A binder for this site must cover exposed hydrophobic side chains while also satisfying the polar groups beside them. The target, a DUF1330 domain-containing protein from an Acetobacteraceae bacterium, presents a largely nonpolar helical surface next to strands that mix aliphatic residues with asparagines. A 65-residue minibinder meets both with its first helix.

Target: MSPFLTPHQEKTLAEKRPAYVIAEVEITDPAAFQDYVAQAVPTLAPYGGRIIANNPPDPKEGARPAGNILIAMFDSLEDAQKWYHSAAYTPTIKMRQRAANTRLFIVEGVP

Starting binder: SNEFEGLTDAERYYHRVVIQFEKNIDRIQRRKIREGGGKSRADKAKLASLSRQIKIAESKLRLLA

Folding the sequences together gives this model.
């Protein structure tokens, strides 16, 4: 516990909840998908987004998810929502959908 | 020499993300060929090529770490 934080500040920091954008991405057109990545990835940083997982999954139970699993982390649900609906990201959604079969979710995490 | 020397942290991050996607595309294609049998001369040649590309990507990722 930092001696430079008030009790309220410490409690607020302990209750902060990250958010995760989770995408199942089955790439159908690799060249088009690279174009999507070039446009979309730079849109994350202004909202504090960073990719924390980007691999084909290791299936343990059930049917294998098609393609790649990507997880991006944000400091808050609000930041993740602002990013997804941003003027910079929104035009890339159709680029992604044309290049891949995707399922994309935003979920709030625990502190 | 390191082809990524002189890059900012942001530039290094961007390159790491792009190269990881490129590697994953090759890994998925390699898996699909193996699941389809992977025994023909053409299949074996493609598998070798994909494995080389994956190793190149892994080397670049180590330089960007």
């Amino acid at each position: 516990m930092s001696p430079f934080l008030t009790p309220h500040q410490e409690k607020t920091l302990a209750e902060k909840r990250p958010a995760y954008v989770i995408a199942e991405v089955e790439i159908t057109d690799p060249a088009a998908f690279q174009d999507y990545v070039a446009q979309a990835v730079p849109t994350l940083a202004p909202y504090g987004g960073r990719i924390i997982a980007n691999n084909p999954p290791d299936p343990k139970e059930g049917a294998r998810p098609a393609g790649n699993i990507l997880i991006a982390m944000f400091d808050s649900l609000e930041d993740a929502q602002k990013w997804y609906h941003s003027a910079a990201y929104t035009p890339t959604i159709k680029m992604r959908q044309r290049a891949a079969n995707t399922r994309l979710f935003i979920v709030e995490g625990v502190p | 020499s390191n082809e990524f020397e002189g890059l900012t942290d942001a530039e290094r991050y961007y390159h790491r993300v792009v190269i990881q996607f490129e590697k994953n595309i090759d890994r998925i294609q390699r898996r699909k060929i193996r699941e389809g049998g992977g025994k023909s001369r053409a299949d074996k040649a493609k598998l070798a090529s994909l494995s080389r590309q994956i190793k190149i990507a892994e080397s670049k990722l180590r330089l960007l770490a």

All structures and effects on binding described here come from computation, not experiment. Mutations are always in the binder, and each design is built from and compared with the baseline, the best design up to that point.

## Design 1: N24D

N24D is predicted to be deleterious. Binder N24 hydrogen-bonds to target N68 and the backbone of N54, and rests against P56. Aspartate has a similar shape but adds a charge and cannot donate a side-chain hydrogen bond, which may be why no reliable binding pose emerges.

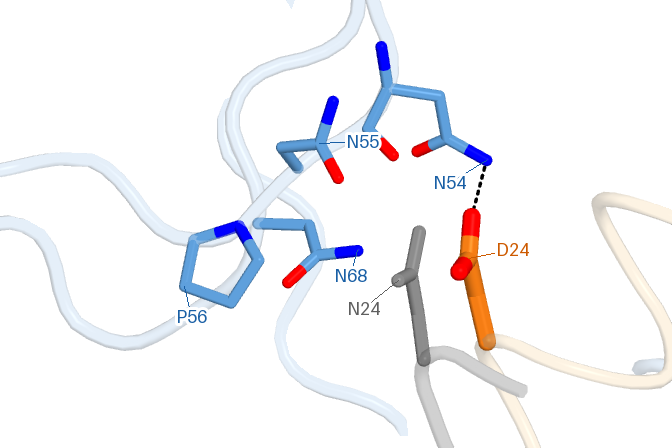
N24D beside target N54, N55, P56 and N68, with the old side chain in gray, the new in orange and target residues in blue. The close-ups each come from a single predicted structure, whose polar contacts are dashed; some don't hold up in repeat predictions, and the text doesn't count them.

## Design 2: F21Q

F21Q underperforms in silico. Binder F21 sits among target F33, V37, N54 and L70, bridging helix and strands. Glutamine probably suits this mostly nonpolar setting poorly, though its placement is uncertain.

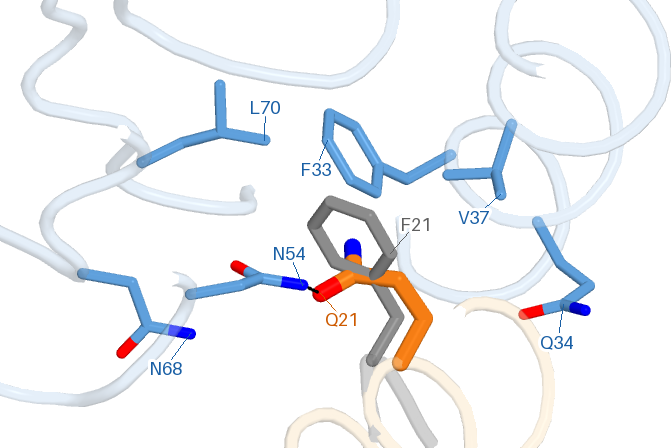
F21Q among target F33, V37, N54 and L70.

## Design 3: V17M

V17M is predicted to diminish binding. The compact binder valine lies against target V41 and I51. Methionine is also hydrophobic but may be too long for the space; there is no dependable pose to confirm this.

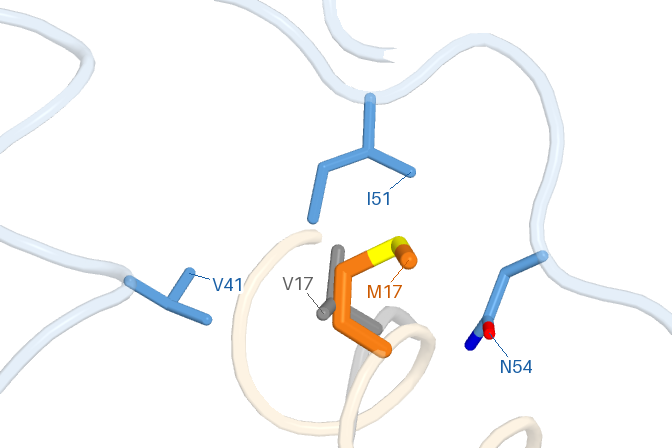
V17M with target V41, I51 and N54.

## Design 4: Y14W, V18A, F21G

With Y14W, V18A and F21G together, predicted binding is reduced. In the baseline, Y14 covers target A38, V41 and P42, while binder V18 and F21 both touch target V37. One side chain grows and two are cut back, the pose becomes uncertain, and their effects cannot be separated.

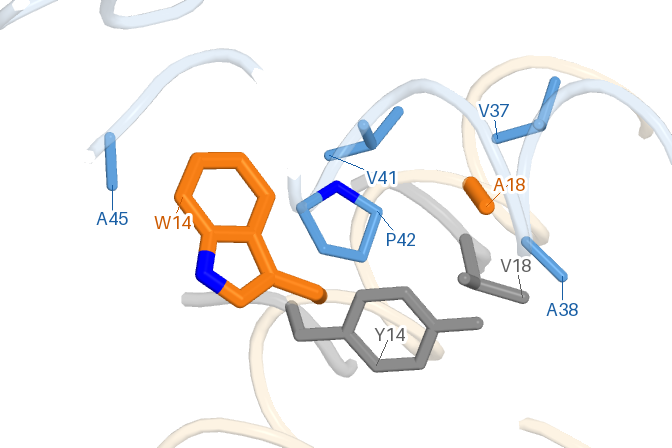
Y14W and V18A facing target V37, A38, V41 and P42.

## Design 5: Q20T

Q20T is predicted to be neutral and is not carried forward. Threonine still touches target N54 but loses glutamine's hydrogen bonds to the N54 backbone and to N55. Elsewhere, binder K32 gains a salt bridge with target E26. Either the lost bonds matter little or the new pairing offsets them.

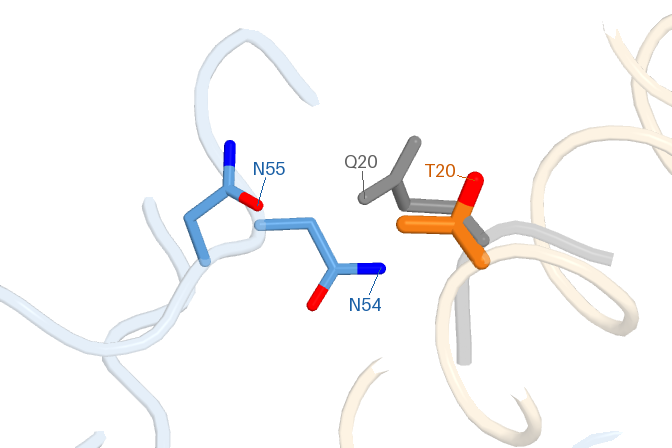
Q20T next to target N54 and N55.

## Design 6: F21W

F21W is expected to reduce affinity. Tryptophan preserves aromatic character, yet the model cannot place this binder reliably. The space that phenylalanine occupies between target F33, V37, N54 and L70 may not accommodate a double ring.

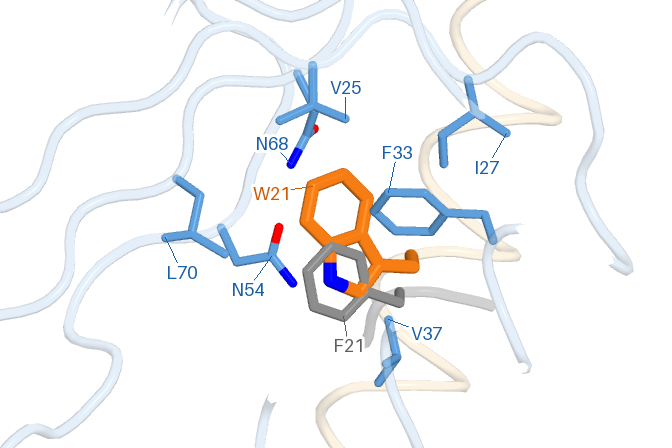
F21W amid target V25, I27, F33, V37 and L70.

## Design 7: F21Y

F21Y is predicted to be deleterious, and its binding mode is unclear. Tyrosine adds only a hydroxyl, but burying that group near target F33 and L70 could cause crowding or strip it of water without providing a partner.

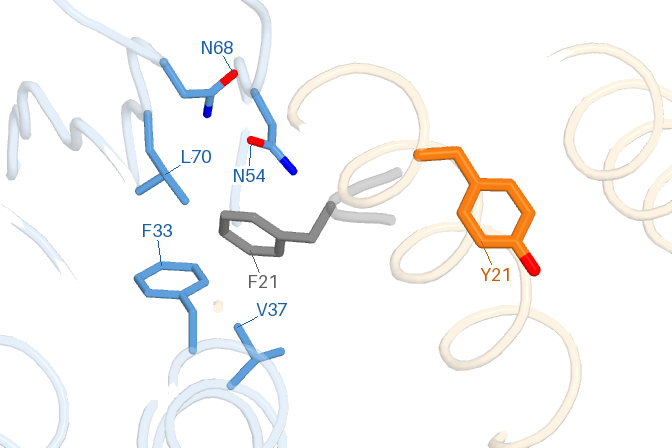
F21Y laid onto the baseline pose, with target F33, V37, N54 and L70.

## Design 8: Y14V, F21R, E22T

The combination of Y14V, F21R and E22T underperforms in silico, with no trustworthy pose. It replaces two aromatic residues that contact the target helix, along with a glutamate that grazes target Q34. Placing arginine's charge in nonpolar surroundings is a plausible cost, but no single mutation is isolated here.

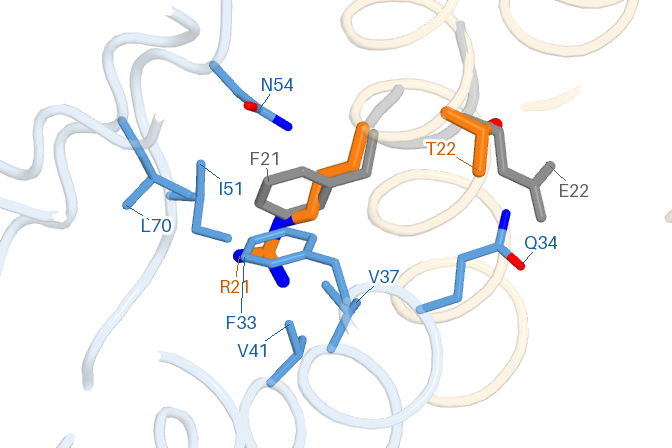
F21R and E22T overlaid on the baseline pose, near target F33, Q34, V37 and L70.

## Design 9: E22K

E22K is predicted to diminish binding. The charge reversal leaves the binder's placement in doubt, although E22 makes only glancing contact with target Q34. The contacts do not explain this result.

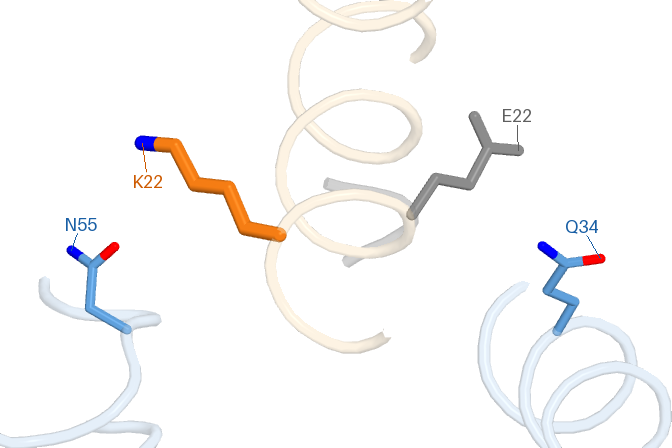
E22K laid onto the baseline pose, with target Q34 and N55.

## Design 10: F21L

Predicted binding is reduced by F21L. Leucine is hydrophobic, but it is smaller than phenylalanine and lacks a flat ring, so it may fail to span target F33, V37 and L70. Its own contacts cannot be assigned reliably.

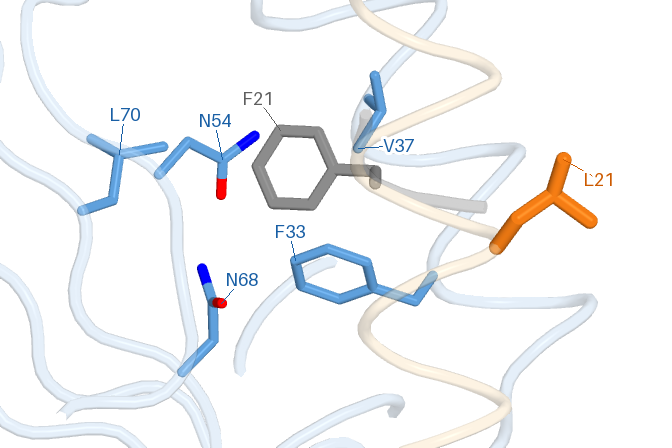
F21L superimposed on the baseline pose, among target F33, V37, N54 and L70.

## Design 11: N24Q

N24Q is expected to reduce affinity and yields no convincing pose. The amide survives, but an extra methylene could push it out of register with target N68 and the N54 backbone. Taken with N24D, this suggests that both length and hydrogen-bonding pattern matter.

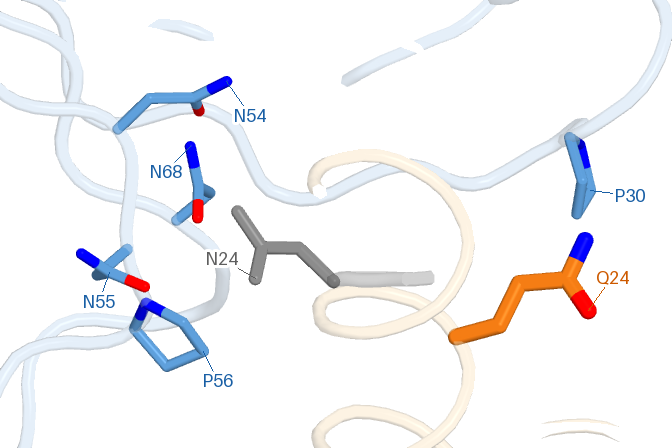
N24Q overlaid on the baseline pose, beside target N54, P56 and N68.

## Design 12: Y14V

Y14V alone is predicted to boost binding greatly and becomes the baseline. Valine keeps tyrosine's contacts with target A38, V41 and P42. Further along, binder V17, V18 and F21 gain contacts with target V37, Q34 and I27, respectively, while binder Q20 loses its hydrogen bond to target N55. The smaller side chain may let the whole helix settle more snugly. In design 8, the accompanying mutations apparently masked this benefit.

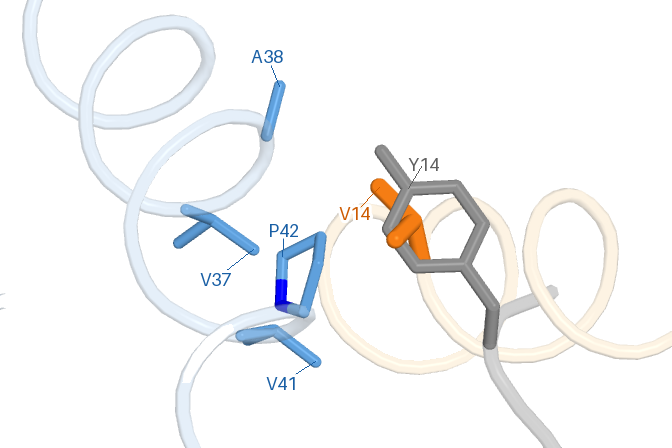
Y14V against target V37, A38, V41 and P42.

## Design 13: F21L

On the new baseline, F21L is predicted to be strongly deleterious. Phenylalanine now touches target I27, F33, V37, N54, N68 and L70, whereas leucine again gives no reliable pose. A better fit at binder position 14 does not seem to make the ring dispensable.

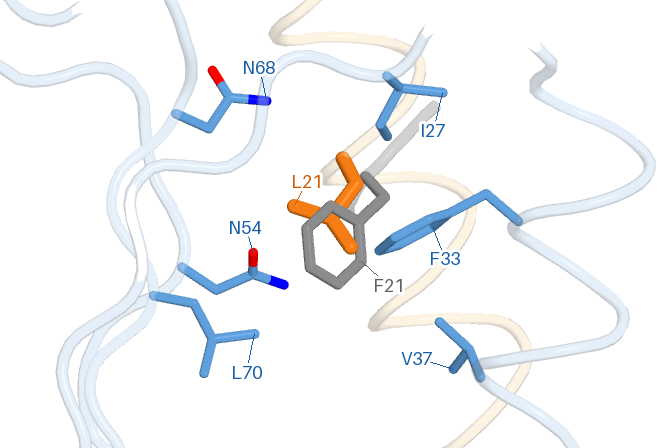
F21L surrounded by target I27, F33, V37, N54, N68 and L70.

## Design 14: V14D, I28V, R31K

Together, V14D, I28V and R31K underperform in silico. Binder D14 loses valine's hold on target A38, V41 and P42, as might be expected of a charge facing a nonpolar patch. Binder position 28 trades target P56 and G67 for I27, and binder K31 lacks arginine's hydrogen bond to the target P57 backbone. The whole pose also shifts, so the cost cannot be assigned to one mutation.

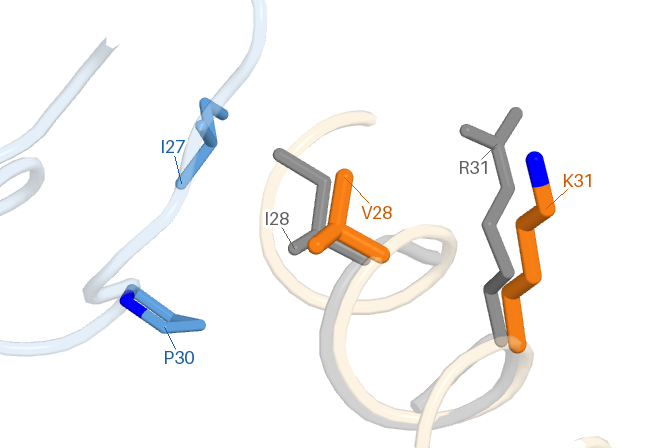
I28V and R31K with target I27 and P30, the old binder laid onto the new pose.

## Design 15: Y13M, I25F, I28K

Predicted binding is sharply reduced with Y13M, I25F and I28K. Binder M13 still touches target V41 but loses tyrosine's hydrogen bond to the I51 backbone. Binder F25 retains contact with target I27 and P30. Binder K28 exchanges packing against target P56 and G67 for a salt bridge with E26 and a hydrogen bond to the A66 backbone. These polar gains apparently cannot offset the losses, which include the contact between binder F21 and target V37.

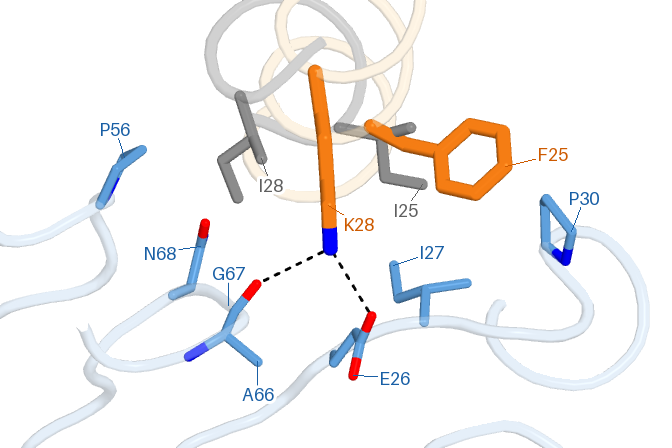
I28K and I25F near target E26, I27, P30, P56 and A66.

## Design 16: F21M, R31K, E35V

F21M, R31K and E35V are jointly expected to reduce affinity greatly, and the pose is uncertain. They remove the central ring, the arginine that bonds to the target P57 backbone and the glutamate that pairs with target R64. Earlier replacements of binder F21 make methionine a suspect, though it is not tested alone.

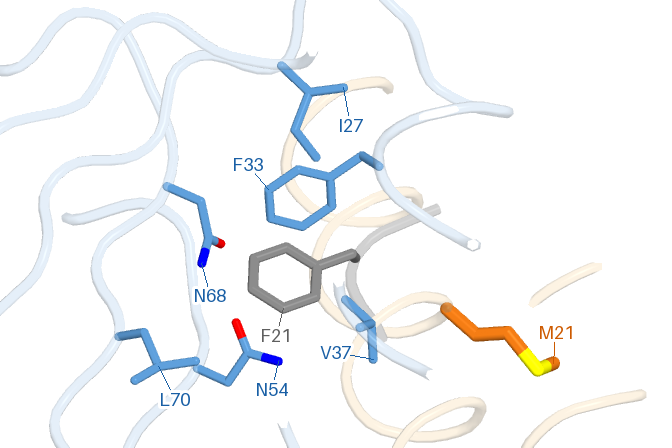
F21M laid onto the baseline pose, among target I27, F33, V37 and L70.

## Design 17: N24Q, R27Y, E35W

The design with N24Q, R27Y and E35W underperforms severely in silico and cannot be placed with confidence. N24Q was already unfavorable alone. Replacing binder R27, which hydrogen-bonds to target N55 and leans on P56, may add to the cost, as may losing the salt bridge to target R64.

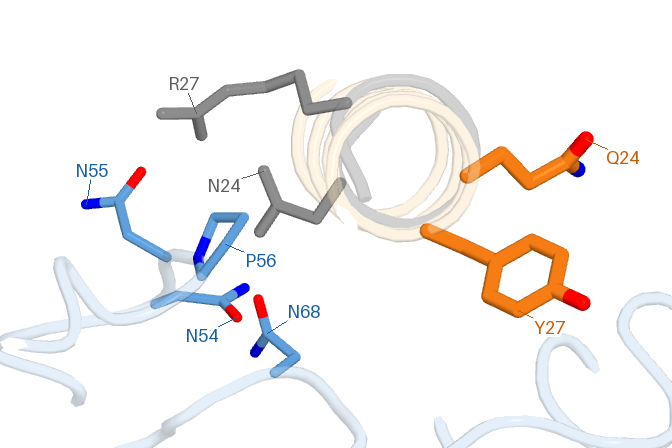
R27Y and N24Q superimposed on the baseline pose, with target N54, N55, P56 and N68.

## Design 18: I28V

I28V alone is predicted to diminish binding. Valine, one carbon smaller, keeps contact with target P56 but no longer reaches G67. Binder Q20 regains its hydrogen bond to target N55, which seems insufficient to make up for isoleucine's reach.

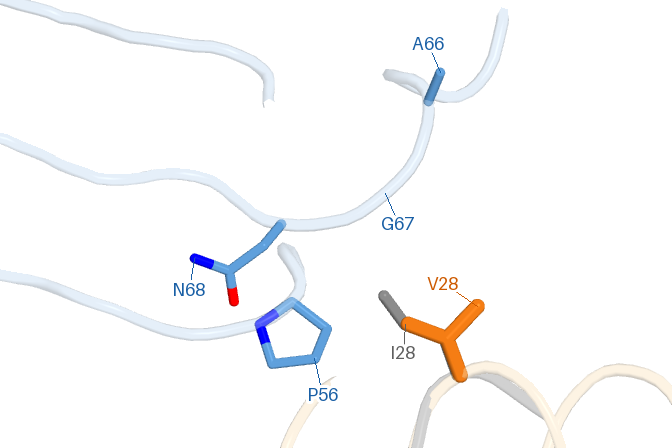
I28V beside target P56, A66, G67 and N68.

## Design 19: V18K, I25H, E35D

V18K, I25H and E35D together are predicted to be beneficial, and all three are kept. Binder K18 retains valine's contacts with target Q34 and V37, adds A38, and forms a backbone hydrogen bond with Q34; its long aliphatic stem probably serves as packing surface. Binder H25 touches target I27 and P30, as isoleucine did. Binder D35 loses the salt bridge to target R64, while binder K32 gains one with target E26, and binder R31 moves from the target P57 backbone to lie against R64. Which mutation drives the gain is unresolved.

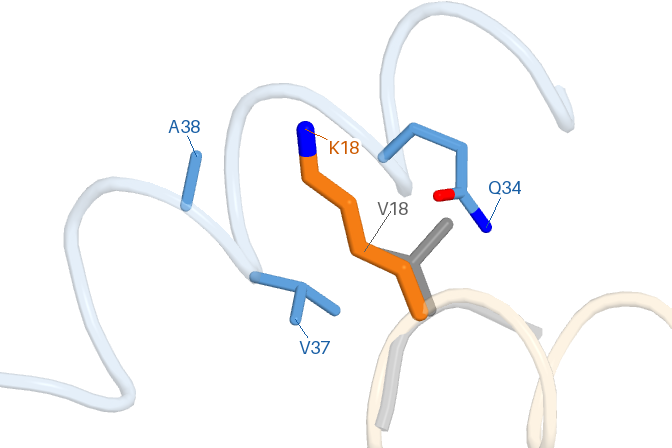
V18K against target Q34, V37 and A38.

## What the predictions favor

Design 19 is the best overall. It carries Y14V, V18K, I25H and E35D, and far outperforms the starting binder in silico.

Final binder: SNEFEGLTDAERYVHRVKIQFEKNHDRIQRRKIRDGGGKSRADKAKLASLSRQIKIAESKLRLLA

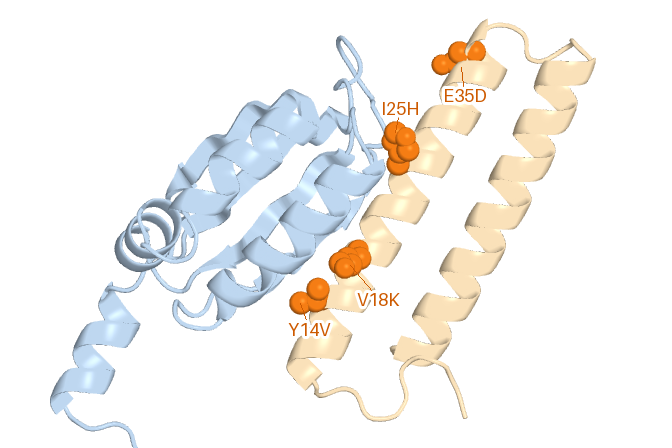
The final complex, with the target in pale blue, the binder in pale orange and the side chains changed from the start as orange spheres.

The predictions favor a binder helix anchored by F21 in the hydrophobic cluster of target I27, F33, V37 and L70, with binder N24 hydrogen-bonding to target N68 and the N54 backbone. Around target V41, they favor compact valines at binder positions 14 and 17, and at position 28 an isoleucine long enough to reach both target P56 and G67. Binder Y13 and R27 add hydrogen bonds to the target strands, although neither is varied alone.

Other binder positions appear more permissive: 20 accepts threonine, and lysine at 18, histidine at 25 and aspartate at 35 work as a set. The changes to avoid are replacing F21 or N24, even with close relatives, putting a bulky ring at 14, lengthening 17, shortening 28 and, for reasons that remain unclear, reversing the charge at 22.